# Side-chain substitutions in a nanobody against a tail fiber assembly protein

A tryptophan stood out from a helix of the target, a tail fiber assembly protein from Morganellaceae. Its broad ring offered both a surface to pack against and a hydrogen bond donor, with a lysine one turn before it and a tyrosine one turn after.

Target sequence, possibly one domain of the protein: MSNTPHLLLSNANNCIAPLQDAIDLDIATDVEKQKLTEWKKYRVLLNRIDCSVASEIDWPKALK

Starting binder, a nanobody (VHH) of 121 residues: EVQLVESGGGLVQPGGSLRLSCAASGFSFSKNALSWVRQAPGKGLEWVATILSWTNPPDYVDSVKGRFTISRDNAKKSLYLQMNSLRAEDTAVYYCAKLDLHHVSGARLYRGQGTLVTVSS

Folding the sequences together gives this model.
């Protein structure tokens, strides 16, 4: 289960790609534009998970 | 101090329904991106659904669209997954995951211990 952040990032990229295509082709709806903004915010935060601190990342719960 | 506890798993026949819950304890529930992921026996981890905010539509893996509904209740600090029309391939341990949006430079990801769903005749 140590790969949960990478799984979520991969999924975010997959969700972003078609929304970005709709933007690029100038056919995105307002809902699609809003959805893209939220997915991009999520992706930014996923890329900022600081693994060097090693707290709150996917593995410490088992040490309870 | 932050904990995520999944519940609601069990044995159900194909075509049946289950509702999974994920109770969060700790701070700052309302600004969290929330996801369900699952791992079938002997298989890798698979993303199921994500809800980024209470105002945006959630997203789902194609294999569960139309059958599963992710939702959140910020007052109860809970995430839910309503699973309908269950199939044998939905058998897995289901985990909730929470991304803390309050820590831009030190964002944190939490995951629970999981709840087992078995879909079998």
């Amino acid at each position: 289960m140590s790969n949960t952040p990478h799984l979520l990032l991969s999924n975010a990229n997959n969700c972003i790609a078609p929304l970005q295509d709709a933007i690029d082709l100038d056919i995105a709806t307002d809902v699609e534009k809003q959805k893209l903004t939220e997915w991009k915010k999520y992706r930014v935060l996923l890329n900022r998970i600081d693994c060097s601190v090693a707290s709150e990342i996917d593995w410490p719960k088992a040490l309870k | 101090e932050v904990q995520l506890v999944e519940s609601g798993g069990g044995l159900v026949q194909p075509g049946g329904s289950l509702r999974l819950s994920c109770a969060a304890s700790g701070f700052s529930f309302s600004k969290n991106a929330l996801s369900w992921v699952r791992q079938a026996p002997g298989k890798g981890l698979e993303w199921v659904a994500t809800i980024l905010s209470w105002t945006n539509p959630p997203d789902y893996v194609d294999s569960v669209k139309g059958r599963f509904t992710i939702s959140r209740d910020n007052a109860k600090k809970s995430l839910y997954l309503q699973m309908n029309s269950l199939r044998a391939e939905d058998t897995a341990v289901y985990y909730c995951a929470k991304l803390d949006l309050h820590h831009v430079s030190g964002a944190r990801l939490y995951r629970g211990q999981g709840t087992l769903v078995t879909v079998s005749s």

All structures and binding outcomes here were computed, not measured. Residues are numbered sequentially along each chain, not by an antibody scheme. Each step altered the best design so far and was compared with it.

## Step 1: p.Leu52Val

Leu52, in the binder's CDR2 loop, was shortened to valine. The starting design could not be placed reliably on the target, so the leucine's partners were unknown. The variant was predicted to bind more weakly and was set aside. Its placement was also uncertain, leaving no contacts to explain the result.

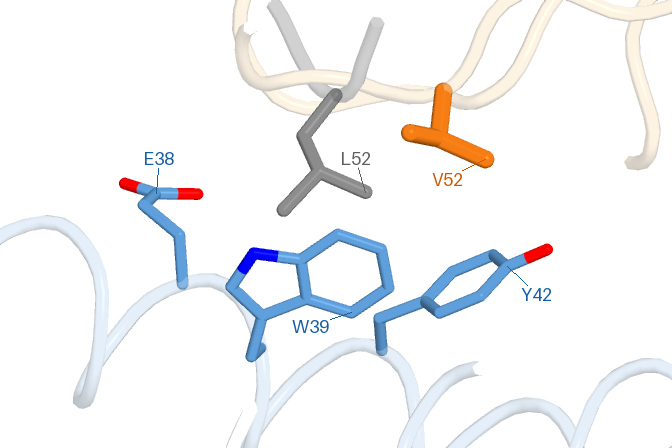
Binder p.Leu52Val near target Glu38, Trp39 and Tyr42, with the old side chain gray, the new one orange and target residues blue. Each close-up shows one of several predicted models, with close polar atoms joined by dashes; the text follows the consensus of the predictions, so the two can differ.

## Step 2: p.Asp59Val and p.Leu109Glu

The binder lost a negative charge at CDR2 position 59 and gained one at CDR3 position 109, where neither original residue had known partners. Predicted affinity fell, and the starting design stayed. No dependable binding arrangement emerged, and neither substitution could be blamed alone.

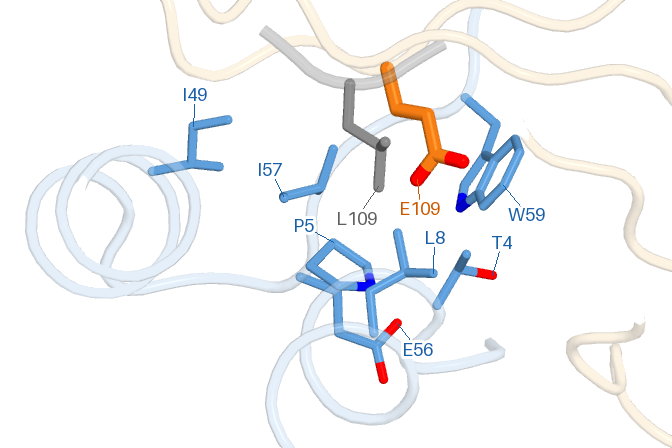
Binder p.Leu109Glu among target residues including Thr4, Pro5 and Leu8.

## Step 3: p.Asn56Leu

Polar Asn56 of CDR2, whose contacts were likewise unknown, became a hydrophobic leucine. This design was predicted to bind far more tightly and became the best design so far.

The binder now settled into a defined position, with Leu56 against target Gln34, Lys35 and Glu38. Although these residues have polar tips, their stems are hydrocarbon, and leucine probably covered those stems better than asparagine could.

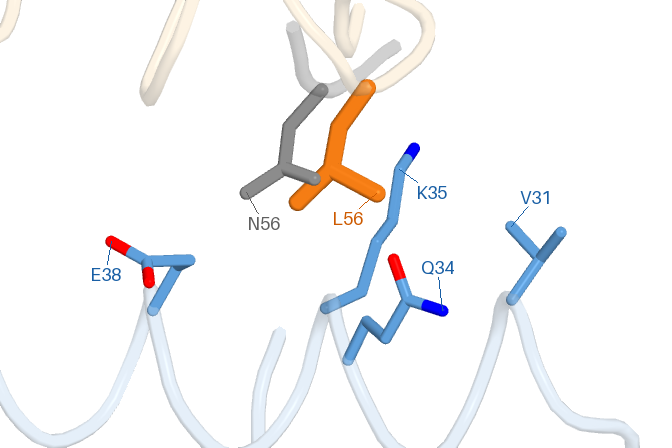
Binder p.Asn56Leu beside target Val31, Gln34, Lys35 and Glu38.

## Step 4: p.Pro58Ala and p.Ala107Asn

Alanine replaced CDR2 Pro58, which had grazed target Lys35, and asparagine replaced CDR3 Ala107, which had rested on target Leu45. The pair was expected to reduce affinity sharply and was dropped. The binder no longer had a reliable placement. A looser CDR2 or a polar amide against the target's leucine could have been responsible.

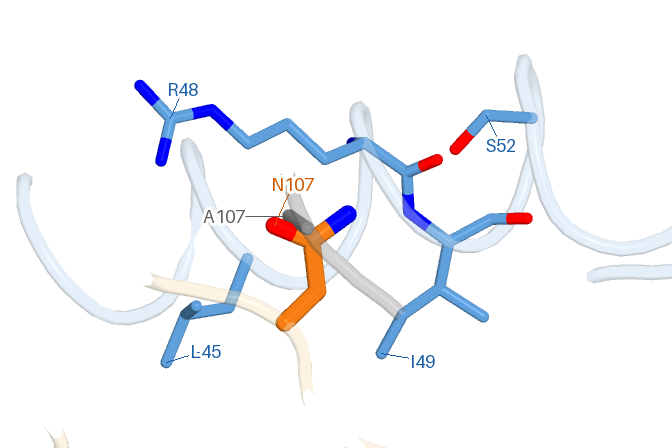
Binder p.Ala107Asn with target Leu45, Arg48, Ile49 and Ser52.

## Step 5: p.Thr50Leu

Thr50 of CDR2, which lay against target Trp39, was changed to leucine. Predicted affinity fell steeply, so threonine stayed. The modelled complex became uncertain, perhaps because the space beside the tryptophan could not hold a larger side chain, however hydrophobic.

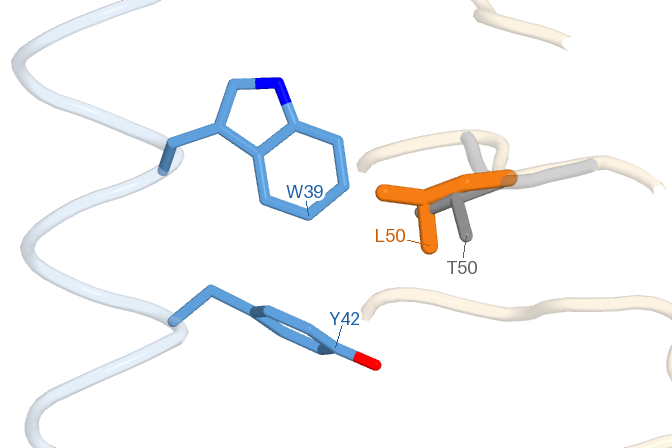
Binder p.Thr50Leu, overlaid on the earlier design's pose, with target Trp39 and Tyr42.

## Step 6: p.Asp59Asn

Binder Asp59 had formed a salt bridge with target Lys35 and a hydrogen bond to target Trp39, while packing against both. Exchanging it for its neutral counterpart, asparagine, was predicted to be harmful, and aspartate was kept.

Asn59 hydrogen-bonded to both residues and lay against target Cys15 and Trp39, while the backbone of binder Val104 gained a hydrogen bond to target Arg48. These contacts apparently did not make up for the lost salt bridge.

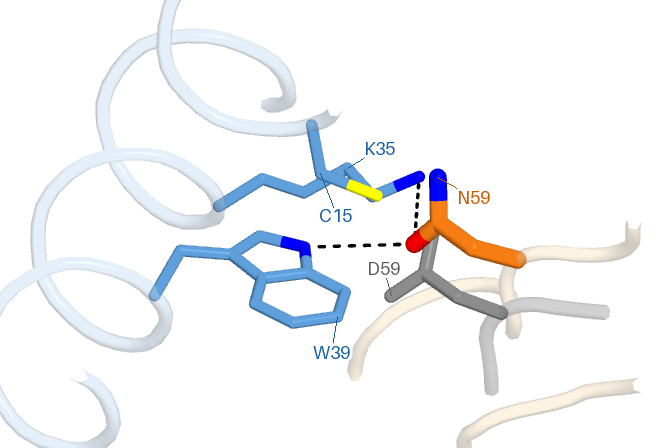
Binder p.Asp59Asn with target Cys15, Lys35 and Trp39.

## Step 7: p.Ala33Ile

In CDR1, Ala33 had set its methyl group against target Tyr42. With isoleucine there, the binder was predicted to bind far more weakly, and the change was discarded. No clear docking arrangement remained, suggesting that the branched side chain crowded a ring that alanine could approach closely.

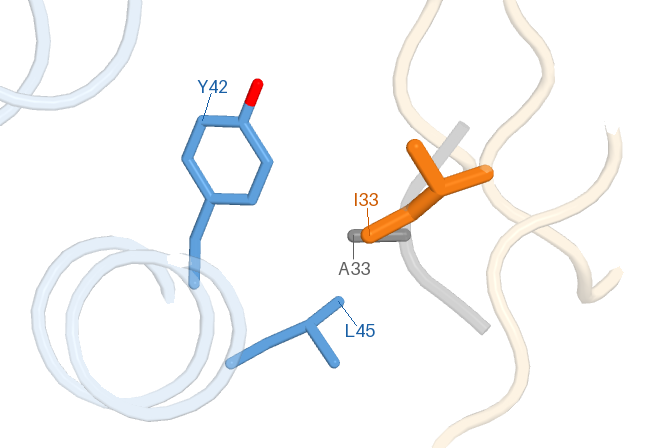
Binder p.Ala33Ile beside target Tyr42 and Leu45.

## Step 8: p.Arg108Asn

Arg108 of CDR3, only in marginal contact with target Glu56, became asparagine. The substitution was predicted to be very harmful and was not kept. The binder's position became uncertain, which so faint a contact did not explain. Longer-range attraction to the target's acidic Glu56 and Asp58 may have mattered.

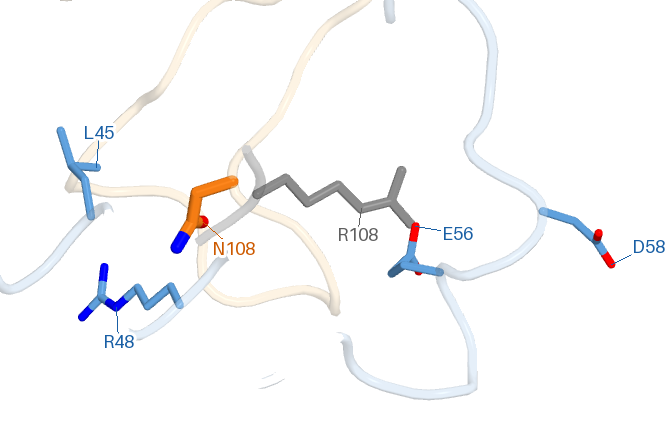
Binder p.Arg108Asn with target Leu45, Arg48, Glu56 and Asp58.

## Step 9: p.Leu109Trp

Tryptophan replaced CDR3 Leu109, which had nestled against Thr4, Pro5 and Leu8 near the start of the target chain. This was expected to reduce affinity greatly, so leucine remained. The variant could not be docked convincingly, probably because the rigid double ring overfilled the leucine's space.

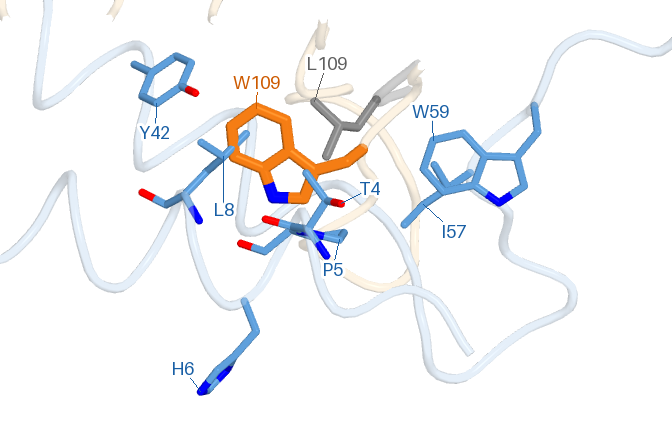
Binder p.Leu109Trp, overlaid on the earlier pose, among target residues including Thr4, Pro5 and Leu8.

## Step 10: p.Asp59Trp and p.Tyr110His

Binder Asp59, the partner of target Lys35 and Trp39, became tryptophan, while CDR3 Tyr110, which had brushed the target's Trp59, became histidine. Predicted affinity dropped a long way, and both were rejected. The complex was no longer well defined. Losing the salt bridge plausibly contributed, as in step 6, but added bulk or the histidine could also have hurt.

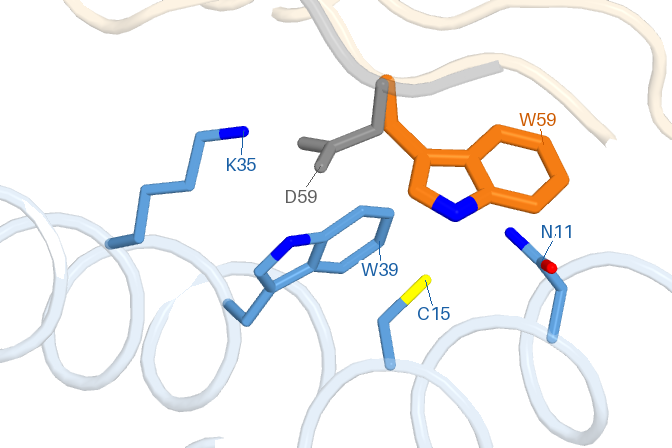
Binder p.Asp59Trp, overlaid on the earlier pose, with target Asn11, Cys15, Lys35 and Trp39.

## Step 11: p.Pro57Gln

Pro57 of CDR2 had leaned on target Val31 and Lys35, with its backbone hydrogen-bonded to that lysine. The glutamine variant was predicted to bind much more weakly, and proline stayed. No trustworthy placement was found. Because proline restricts the backbone, it may have held the loop in a shape suited to this helix.

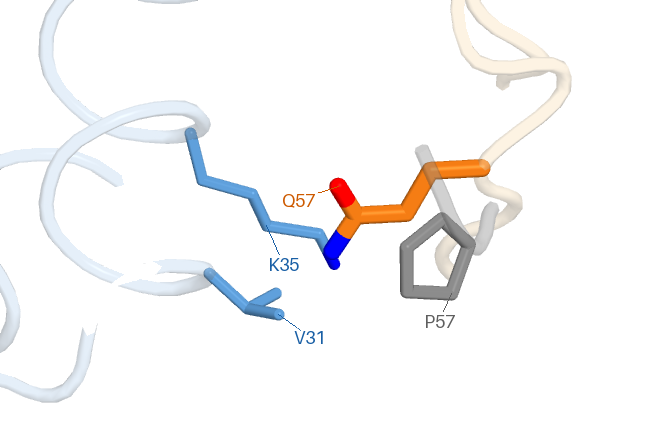
Binder p.Pro57Gln, overlaid on the earlier pose, with target Val31 and Lys35.

## Step 12: p.Thr50Arg and p.Pro57Asn

Arginine replaced binder Thr50, which had touched target Trp39, and asparagine replaced binder Pro57, which had touched target Val31 and Lys35. Together they were predicted to be severely harmful, and neither was retained. The interface could not be resolved. Crowding at position 50 and a less rigid loop would fit steps 5 and 11, though their shares here were unknown.

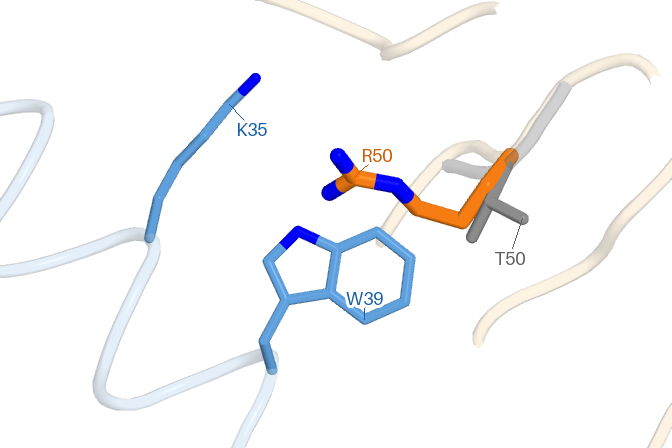
Binder p.Thr50Arg, overlaid on the earlier pose, with target Lys35 and Trp39.

## Step 13: p.Lys31Tyr and p.Ala107Pro

Lys31 of CDR1, which had no lasting contact with the target, became tyrosine, and CDR3 Ala107, resting on target Leu45, became proline. The pair was expected to enhance affinity, and both joined Leu56 in the best design so far.

Tyr31 lay across target Lys41, Tyr42 and Leu45, and Pro107 reached target Arg48 as well as Leu45. Elsewhere, binder Arg108 came to rest on target Val53, while binder Leu99 lost touch with target Leu46. Wider coverage of the helix and a stiffer CDR3 were both plausible reasons, but neither substitution could take sole credit.

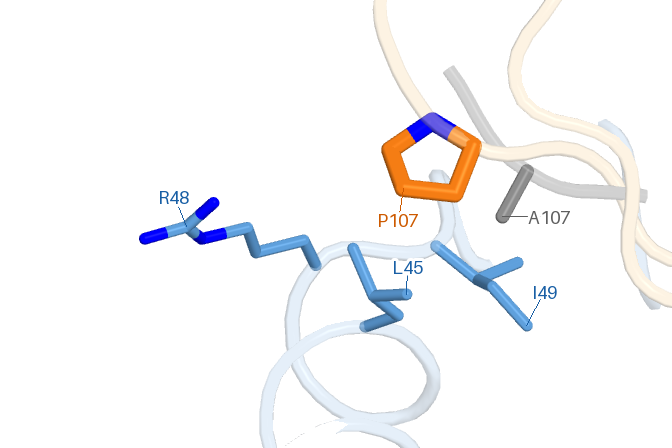
Binder p.Ala107Pro beside target Leu45, Arg48 and Ile49.

## Step 14: p.Leu52Gly and p.Asp59Glu

Binder Leu52, which had fitted against target Glu38, Trp39 and Tyr42, was cut back to glycine. Binder Asp59, bonded to target Lys35 and Trp39, was lengthened to glutamate. Predicted affinity fell heavily, and the pair was abandoned.

The binder lost its defined position. Glycine probably left a gap beside the aromatic rings, in keeping with the valine result in step 1. Glutamate preserved the charge but may have misplaced it.

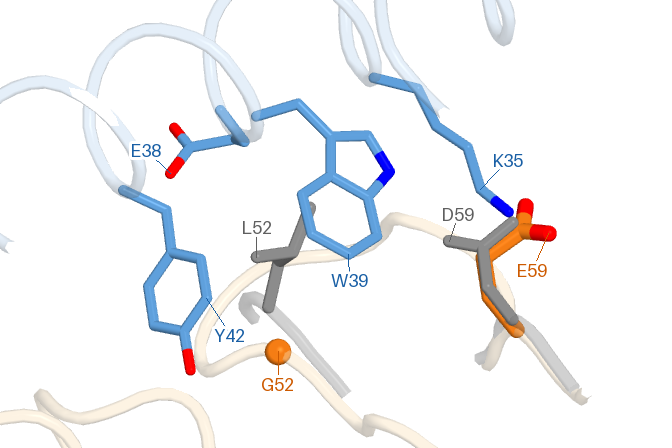
Binder p.Leu52Gly and p.Asp59Glu, overlaid on the earlier pose, with target Lys35, Glu38, Trp39 and Tyr42.

## Step 15: p.Phe29Glu

Phe29 of CDR1, which made no consistent contact with the target, was replaced by glutamate. Predicted affinity rose, and the substitution was carried forward. Glu29 had no regular partner on the target either, so contacts did not explain the gain. An indirect effect on loop shape or overall charge was possible.

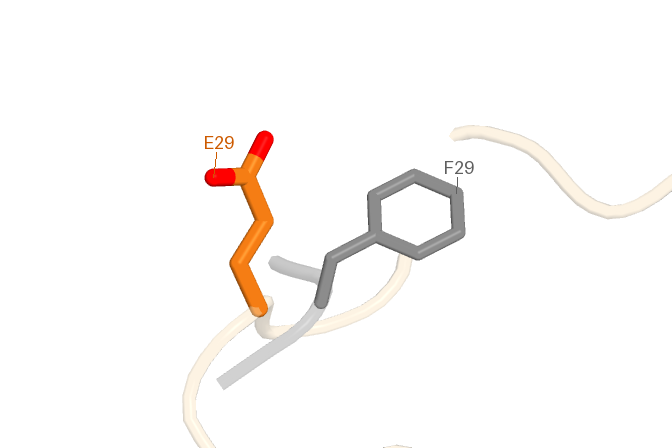
Binder p.Phe29Glu, with no target residue near enough to be drawn.

## Step 16: p.Tyr31Asp

Aspartate replaced binder Tyr31, which had spanned target Lys41, Tyr42 and Leu45. The variant was predicted to bind far more weakly, so tyrosine stayed.

Asp31 made no persistent contact, and the hydrogen bond from binder Ser35 to target Tyr42 disappeared. Neither lysine nor aspartate had engaged this patch, suggesting that it suited a broad, uncharged ring.

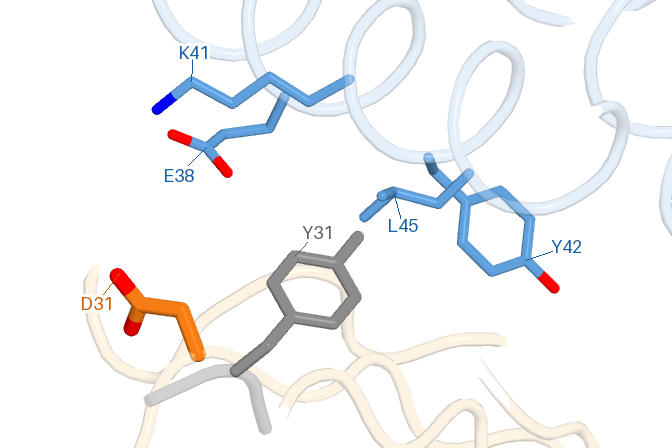
Binder p.Tyr31Asp with target Glu38, Lys41, Tyr42 and Leu45.

## Step 17: p.Tyr110Thr

Tyr110 of CDR3, which by now only skimmed target Asp58, became threonine. This was expected to reduce affinity and was not adopted. Thr110 had no stable target contact, and target Tyr42 lost both its packing with binder Tyr31 and its hydrogen bond with binder Ser35. The ring at position 110 may therefore have helped to position other parts of the binder.

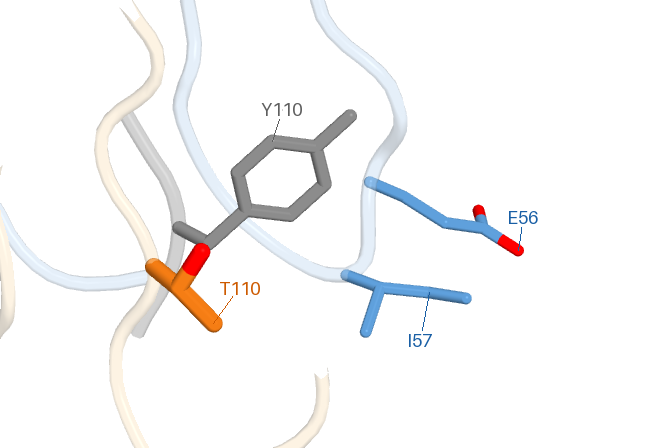
Binder p.Tyr110Thr near target Glu56 and Ile57.

## The resulting design

The best design overall came from step 15 and carried p.Phe29Glu, p.Lys31Tyr, p.Asn56Leu and p.Ala107Pro. It was predicted to bind far more tightly than the start, through a confidently modelled interface.

Final sequence: EVQLVESGGGLVQPGGSLRLSCAASGFSESYNALSWVRQAPGKGLEWVATILSWTLPPDYVDSVKGRFTISRDNAKKSLYLQMNSLRAEDTAVYYCAKLDLHHVSGPRLYRGQGTLVTVSS

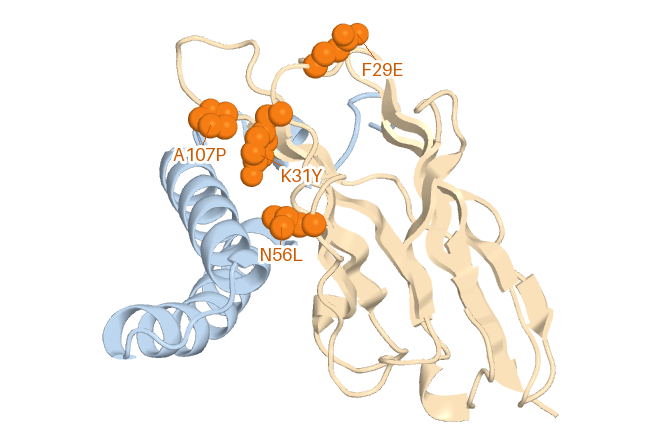
The whole final complex, with the target pale blue, the binder pale orange and side chains that differ from the start as orange spheres.

## What this target wants from a binder

The predictions favored close packing along the target helix from Val31 to Arg48. In CDR2, that meant leucine at 56 on the stems of polar residues, proline at 57, leucine at 52 beside target Trp39 and Tyr42, and aspartate at 59 to pair with target Lys35. Farther along, binder Tyr31, Leu99, Leu101 and Pro107 surrounded target Leu45, and binder Ser35 hydrogen-bonded to target Tyr42.

Binder Leu109 met the target's N-terminal segment alongside framework residues Val37, Leu45, Trp47 and Arg111, which were never varied. The predictions also favored binder Glu29, Arg108 and Tyr110, despite their little or no direct contact.

They argued against enlarging binder Ala33, Thr50 or Leu109, shortening Leu52, replacing Pro57, neutralizing Asp59 or putting a small acid at position 31. Added hydrophobic surface seemed to help predicted binding where the helix lay uncovered, and to hurt where the fit was already close.